Designing a nanobody against a GntR family regulator

A phenylalanine sits on a helix near the end of the target chain, its greasy ring within reach of a binder. Around it lie a second helix and several loops that mix polar and nonpolar side chains. The target is a GntR family transcriptional regulator from Bacillales, possibly just one domain of it, and the binder is a 114-residue nanobody.

Target sequence: MFIQIEPLSNVPIYEQVTRQIIEGIARGDMGPGDTLPSVRSLAADLGVNMHTVNKSYHELEAKGIITIRAKSGAIIRSTEERALTPEQLQQIEKNLKPVVAEGMVLGATVDQIEHMMKKVFADLQLPAEGV

Starting nanobody: QVQLVETGGGLVQPGGSLRLSCTASGFNYTPFKETWYRQAPGKQRELVAVIISALDLTNYTDSVRGRFTISRDNTKNMVYLQMNSLKPEDTAVYYCNVFLSSSWGQGTQVTVSS

Structure prediction before any mutation:
């Protein structure tokens, strides 16, 4: 599993972990039925506090992305096990709106924003490192 | 329940061509992307090609780029892999899959030998 922590970032470390796990699943670095390492093992690998990794795993479980298993780490859930709810879609839209608005205020064109989305899809199309 | 059926494999000489087909059914969601994988004996399953058909966006692993083409026929709900200029190292069982499905089909055997 490839996760790179940026200690000087404005983004809390637990959120960096959460985001990179989600992006890894989207790219296909890991998928449904795969297991994440134990909290202890991942914390040791990343050189971070176990509480930080534990917080990330609970956030992922609250989002319905993983199922935490005692002593077994966590298992990535399939979309077959749950459907996207209107509430989840609304939350994604709420998170997206401020990012789009910032682009608009900074002078991005509609075409530039649409191109950014296509580039993001392309960046998420394949595993990052030869899976 | 998702069901995946791969067809079109066979025995072919080096330099030959094959067209693989994938029928996928039973979704309770619209898959974001579809992928072809292959697995040679004793090796790990590896990605071959991916398509996000809604965006007409395709990509390939380096070893097949320029030789293989992934496509989708939305009217038939089928995903294809056109394989040209086949090499012995393309010999594998080929599987299709849809994003975030834990289901796999039986695959289709492709054998390239003289």
């Amino acid at each position: 599993m490839f996760i790179q922590i940026e200690p000087l970032s404005n983004v809390p470390i637990y959120e960096q972990v959460t985001r990179q796990i989600i992006e890894g699943i989207a790219r296909g670095d890991m998928g449904p039925g795969d297991t994440l390492p134990s909290v202890r093992s991942l914390a040791a690998d990343l050189g971070v506090n176990m509480h930080t990794v534990n917080k990330s795993y609970h956030e992922l479980e609250a989002k319905g992305i993983i199922t935490i298993r005692a002593k077994s780490g966590a298992i990535i859930r399939s979309t077959e096990e749950r459907a996207l709810t209107p509430e989840q879609l609304q939350q994604i839209e709420k998170n997206l709106k401020p990012v789009v608005a910032e682009g608009m205020v900074l002078g991005a064109t509609v075409d530039q924003i649409e191109h950014m989305m296509k580039k993001v899809f392309a960046d998420l199309q394949l595993p990052a490192e030869g899976v | 329940q998702v069901q995946l059926v791969e067809t079109g494999g066979g025995l072919v000489q080096p330099g030959g061509s094959l067209r693989l087909s994938c029928t996928a059914s039973g979704f309770n969601y619209t898959p974001f992307k579809e992928t072809w994988y292959r697995q040679a004996p004793g090796k790990q399953r590896e990605l071959v090609a991916v398509i996000i058909s809604a965006l007409d966006l395709t990509n390939y692993t380096d070893s097949v780029r320029g030789r293989f083409t992934i496509s989708r026929d939305n009217t038939k709900n089928m995903v294809y892999l056109q394989m040209n200029s086949l090499k012995p190292e393309d010999t594998a069982v080929y599987y299709c899959n849809v994003f975030l499905s834990s289901s796999w089909g039986q695959g289709t055997q492709v054998t390239v030998s003289s």

Numbering runs sequentially along each chain, with no antibody scheme applied. Every structure and binding effect here is computed, and none is measured.

At the start, the binder's Phe32 (CDR1), Leu55 and Leu57 (CDR2) gather around that ring, the target's Phe121. The binder's Lys33 hydrogen-bonds to the target backbone, while CDR3 meets the target's Ala26, Pro32, Thr79 and Glu80. Each candidate mutates the running best and is compared with it.

1. Q: What does Leu100→Met do in CDR3? A: The candidate is predicted to bind more tightly and becomes the running best. Leucine rests against the target's Pro32 and Thr79. Methionine keeps Pro32 and the backbone hydrogen bond to Thr79, but shifts its packing from Thr79 to Ile25. Its longer, flexible side chain probably reaches that hydrophobic helix residue more easily than branched leucine can.

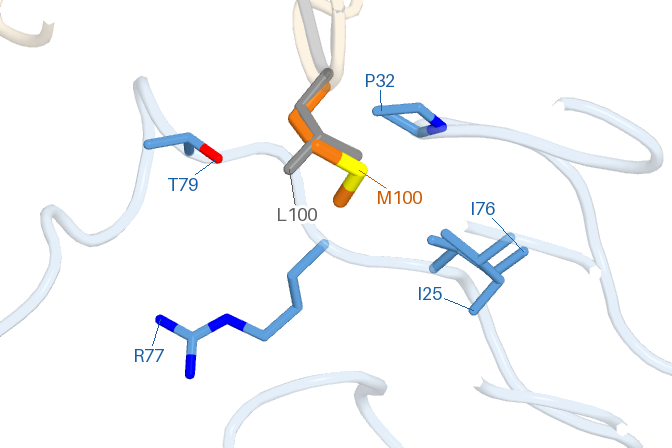
Leu100→Met beside the target's Ile25, Pro32 and Thr79, with the old side chain gray, the new one orange and target residues blue. In every panel, a dashed line is a polar contact in that particular model; the text follows the consensus of the predictions, so the two can differ.

2. Q: How does Tyr29→Ser/Leu57→Ile/Met100→Leu fare? A: It ranks far worse, and no reliable bound structure emerges. In the running best, Tyr29 of CDR1 lies against the target's Thr79 and Glu80, the Leu57 backbone bonds to Gln125, and Met100 touches Ile25. All three CDRs change together, so the loss cannot be assigned to one mutation.

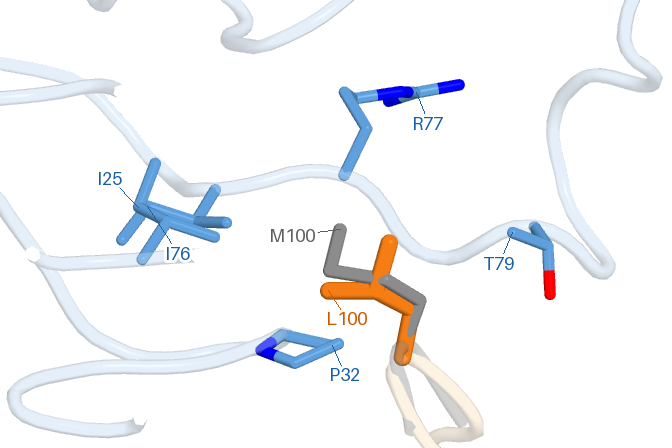
Met100→Leu with the target's Ile25, Pro32 and Thr79.

3. Q: What comes of Ala54→Ile in CDR2? A: Predicted binding is weaker. Neither side chain makes lasting contact with the target, so the added hydrophobic bulk finds no partner. Elsewhere, Met100 gains contact with the target's Thr79, while Tyr29 loses Glu80 and Asn59 loses Gln125. These scattered shifts offer no clear explanation.

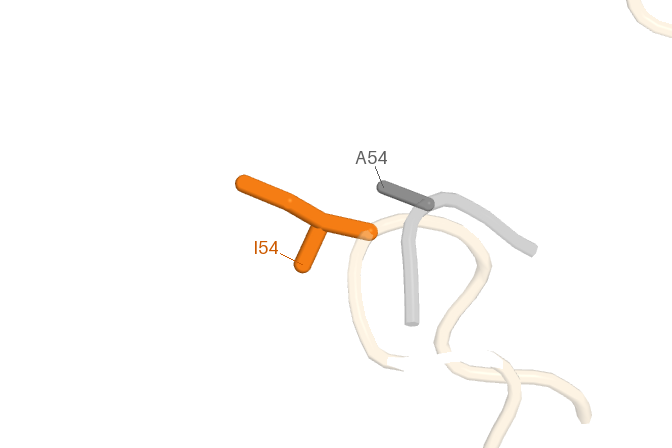
Ala54→Ile, with no target residue near enough to draw.

4. Q: And Thr58→Ser, also in CDR2? A: The ranking is essentially unchanged, and the running best stays. Both residues only graze the target's Gln125, so threonine's extra methyl group seems to matter little, although neighboring Asn59 loses its own contact with Gln125.

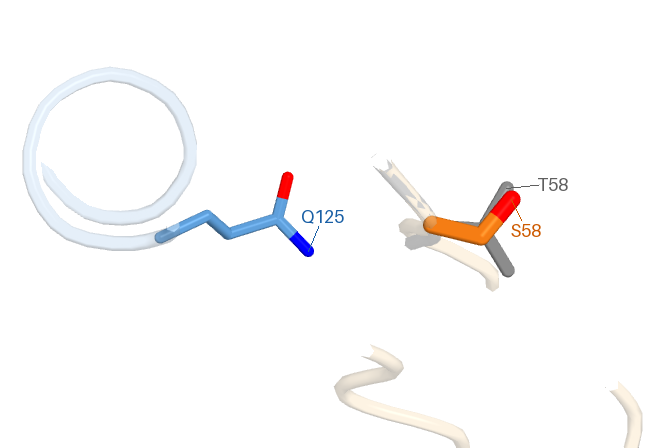
Thr58→Ser next to the target's Gln125.

5. Q: What is the effect of Phe99→Tyr in CDR3? A: The candidate ranks far worse, and its placement on the target becomes uncertain. Phenylalanine packs against the target's Ala26, a small nonpolar helix residue. Tyrosine adds only a hydroxyl, which may lack room or a hydrogen-bonding partner there, but no dependable structure is available to check this.

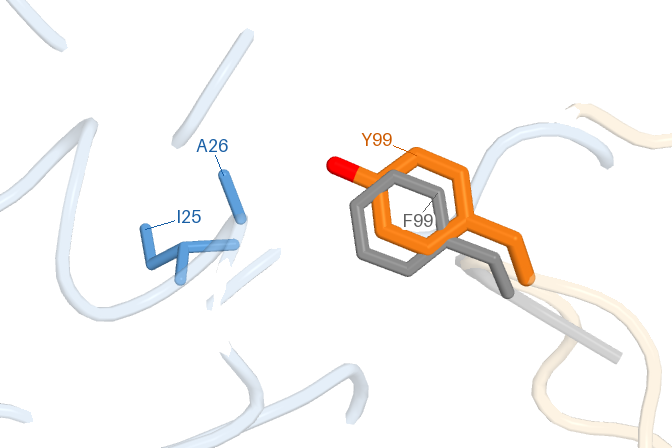
Phe99→Tyr near the target's Ile25 and Ala26.

6. Q: How does the interface respond to Asn59→Phe in CDR2? A: It is predicted to bind much more weakly, with no trustworthy model of the complex. The compact, polar asparagine sits against the target's Gln125 and Leu126. A phenyl ring might seem a good match for leucine, but it is plausibly too bulky for this spot.

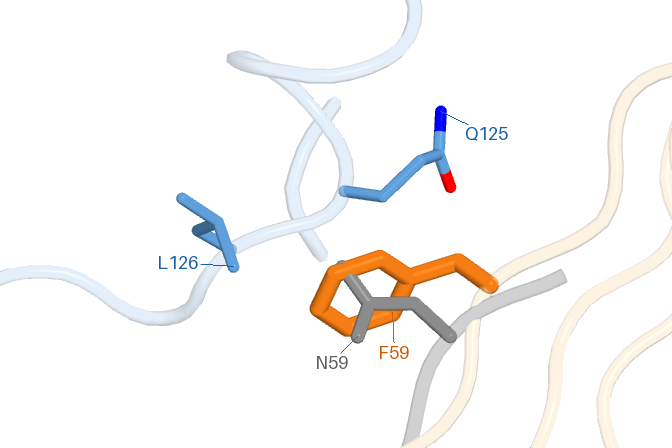
Asn59→Phe beside the target's Gln125 and Leu126.

7. Q: What happens with Tyr29→His in CDR1? A: This ranks worse. Tyrosine lies against the target's Thr79 and Glu80, whereas histidine holds no steady contact. The smaller, more polar ring probably offers too little reach and surface, and extra contact between Met100 and Thr79 does not compensate.

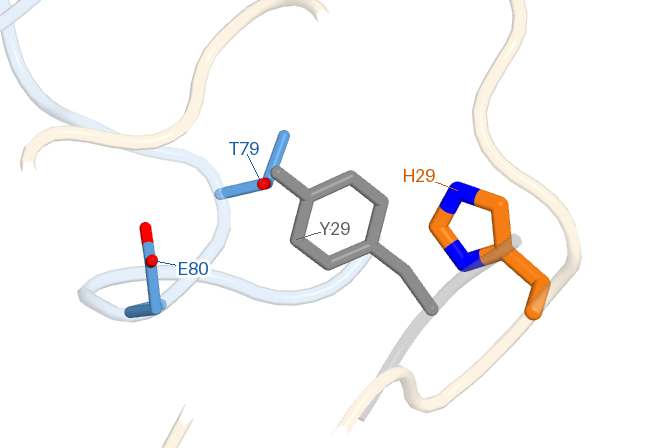
Tyr29→His with the target's Thr79 and Glu80.

8. Q: What about Tyr29→Glu? A: The prediction is weaker binding. Glutamate gives up the packing on Thr79 and Glu80 and finds nothing to replace it. A negative charge is an awkward match for this acidic target loop, though the loss of tyrosine's broad ring could explain both this result and the histidine one.

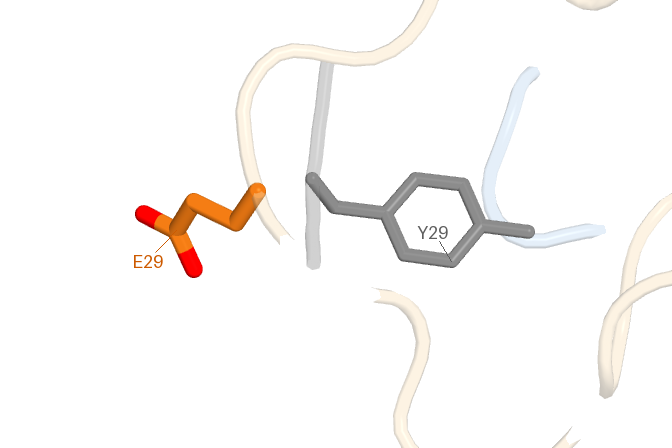
Tyr29→Glu, with the old binder laid onto the new pose and no target residue close enough to show.

9. Q: Where does Phe32→Leu/Leu55→Phe/Thr58→Ser land? A: It ranks better, and all three mutations enter the running best. Leu32 keeps the contact with the target's Phe121, and Ser58 still only brushes Gln125. Leu55 packed on Phe121 alone, but Phe55 also covers Met117 and Lys118 along the same helix. Nearby, Ile52 gains Phe121 and Leu57 gains Lys118, while Val2 and Tyr29 let go of the loop around Glu80. Broader coverage of the helix is a plausible cause, but this candidate alone cannot divide the credit.

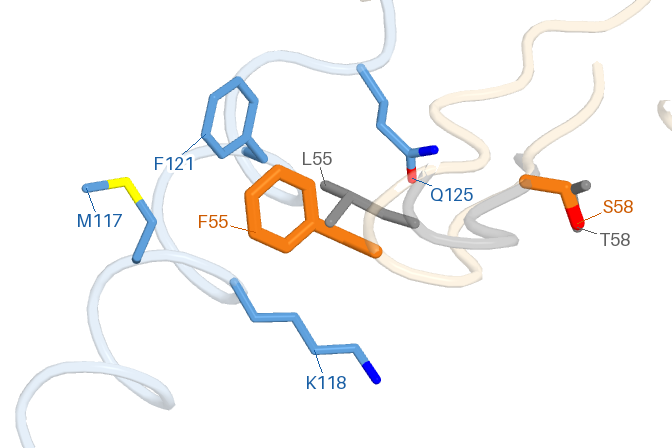
Leu55→Phe and Thr58→Ser with the target's Met117, Lys118, Phe121 and Gln125.

10. Q: What does Leu32→Ser/Leu57→Ile/Met100→Leu bring? A: Modelled binding is far weaker. Small, polar Ser32 no longer reaches the target's Phe121. Ile57 keeps packing on Lys118, Phe121 and Ala122 and touches Gln125, but lacks the backbone hydrogen bond that Leu57 makes to it. Leu100 loses Ile25. Each loss could contribute, and their shares are unknown.

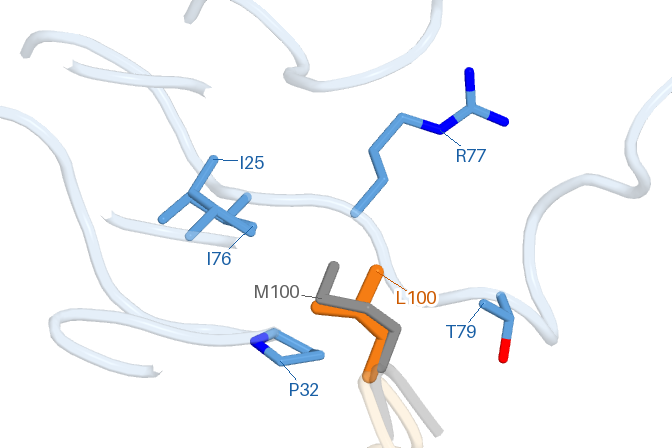
Met100→Leu among the target's Ile25, Pro32 and Thr79.

11. Q: What does Phe55→Leu do on its own? A: The candidate ranks worse. Leucine keeps the target's Phe121 and makes a backbone hydrogen bond to Lys118, but loses the packing on Met117 and Lys118. This reversal isolates position 55 and supports a real contribution from Phe55 in candidate 9. The ring probably covers more of the methionine and of the lysine's hydrocarbon stem.

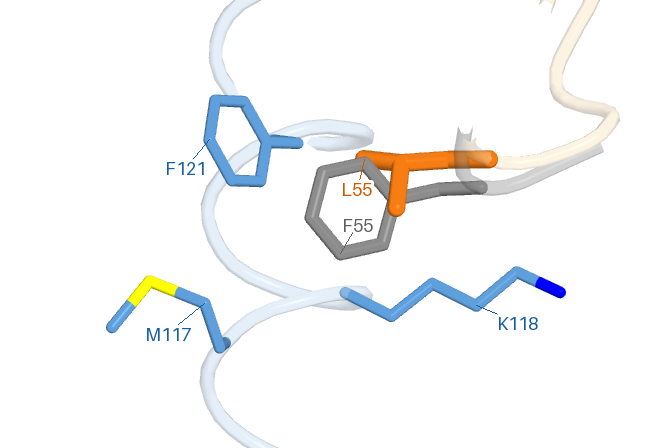
Phe55→Leu against the target's Met117, Lys118 and Phe121.

12. Q: How does Phe99→Met compare? A: It is expected to bind more weakly. Methionine still touches the target's Ala26, and the binder's Asp62 even escapes a like-charge approach to Glu129, although Ser102 loses a hydrogen bond to Ser78. The contacts do not settle the cause. Together with the tyrosine result, this suggests that the spot suits a flat, rigid, wholly nonpolar ring.

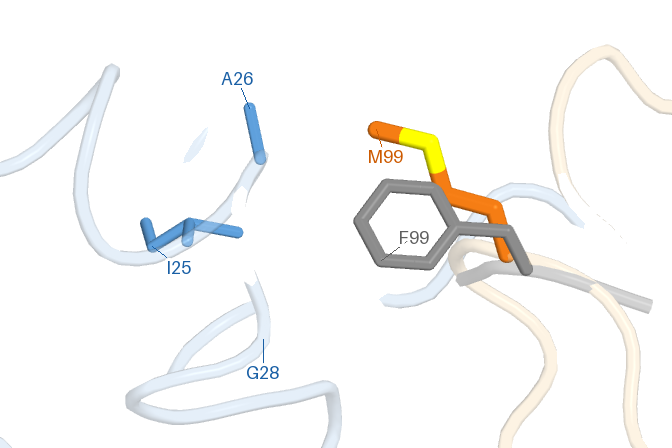
Phe99→Met near the target's Ile25, Ala26 and Gly28.

13. Q: What follows from Ser101→Trp in CDR3? A: Predicted binding tightens, and this becomes the running best. Serine hydrogen-bonds to the target's Glu80, whereas tryptophan packs against Glu81. The neighbors rearrange too: Val2 meets Glu81, Tyr29 reaches Arg82, and Ser102 trades its bonds to Ser78 and Glu80 for bonds to Glu81. The broad indole may lie well along glutamate's hydrocarbon portion, leaving nearby serines to satisfy its polar groups.

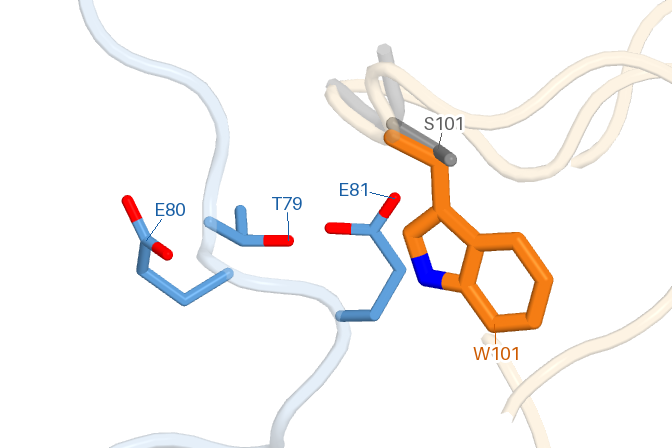
Ser101→Trp with the target's Thr79, Glu80 and Glu81.

14. Q: What is the result of Ser103→Gly in CDR3? A: It ranks worse. Serine touches the target's Glu81 and hydrogen-bonds to it through both side chain and backbone, while glycine keeps no lasting contact. Trp101 slips to Glu80, and Ser102 loses its backbone bond to Glu81. The binder's Asn28 and Tyr29 pick up Glu81, but that apparently cannot offset a missing hydroxyl and a floppier backbone.

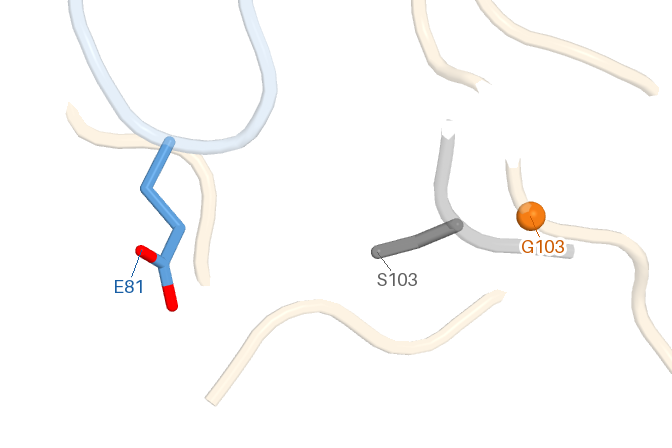
Ser103→Gly beside the target's Glu81.

15. Q: How does Trp101→His perform? A: Predicted binding is much weaker. Histidine leaves the target's Glu81 to pack against and hydrogen-bond with Glu80, and the backbones of Ser102 and Ser103 bond there too. Val2 loses Glu81, and Tyr29 loses Arg82. Both serine and histidine at position 101 bond to Glu80 and trail tryptophan, which suggests that the arrangement around Glu81 is worth more than those hydrogen bonds.

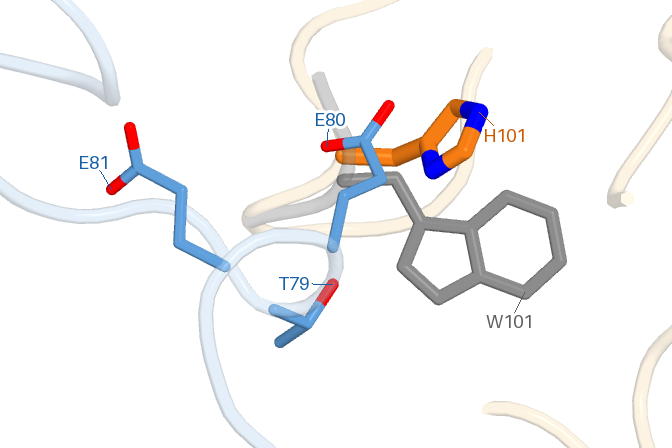
Trp101→His with the target's Thr79, Glu80 and Glu81.

16. Q: What does Tyr29→Ser do by itself? A: It ranks worse. Tyrosine now lies against the target's Arg82 and Ala83, and serine holds neither. Val2 and Trp101 also lose Glu81, as CDR3 shifts toward Ser78 and Glu80. Like histidine and glutamate earlier, serine seems unable to replace a large ring resting on this loop.

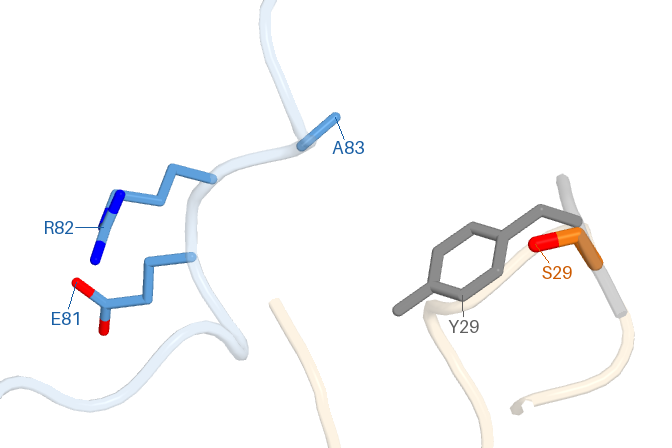
Tyr29→Ser near the target's Glu81, Arg82 and Ala83.

The overall best is candidate 13, which carries Phe32→Leu/Leu55→Phe/Thr58→Ser/Leu100→Met/Ser101→Trp. It ranks far better than the starting nanobody, and its interface is predicted with confidence.

Final nanobody: QVQLVETGGGLVQPGGSLRLSCTASGFNYTPLKETWYRQAPGKQRELVAVIISAFDLSNYTDSVRGRFTISRDNTKNMVYLQMNSLKPEDTAVYYCNVFMWSSWGQGTQVTVSS

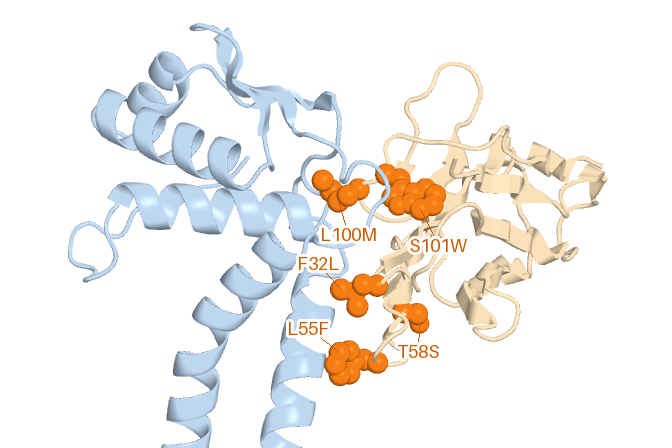
The whole final complex, with the target pale blue, the binder pale orange and side chains that differ from the start as orange spheres.

So what does this target want? On the helix from Met117 to Ala122, the predictions favor a hydrophobic cluster around Phe121, with phenylalanine at binder position 55 supported by Leu32, Ile52 and Leu57. Just beyond, the binder's Leu47, Val50 and Asn59 cover the stretch formed by Gln125 and Leu126. Lys33 bonds to the backbone of the target's Ala26, Leu124 and Gln125, though it is never varied here.

For the target's Ile25, Ala26 and Pro32, the predictions favor phenylalanine at binder position 99 and flexible methionine at 100, whose backbone pairs with Thr79. Along the loop from Glu81 to Ala83, they favor large rings, Trp101 and Tyr29, with Ser102 and Ser103 supplying hydrogen bonds to Glu81. Position 58 accepts serine or threonine.

The same predictions argue against tyrosine or methionine at 99, a phenyl ring at 59, isoleucine at 54, glycine at 103, and smaller replacements for the rings at 29, 55 and 101. Across this site, they tend to favor well-fitted packing over an extra hydrogen bond.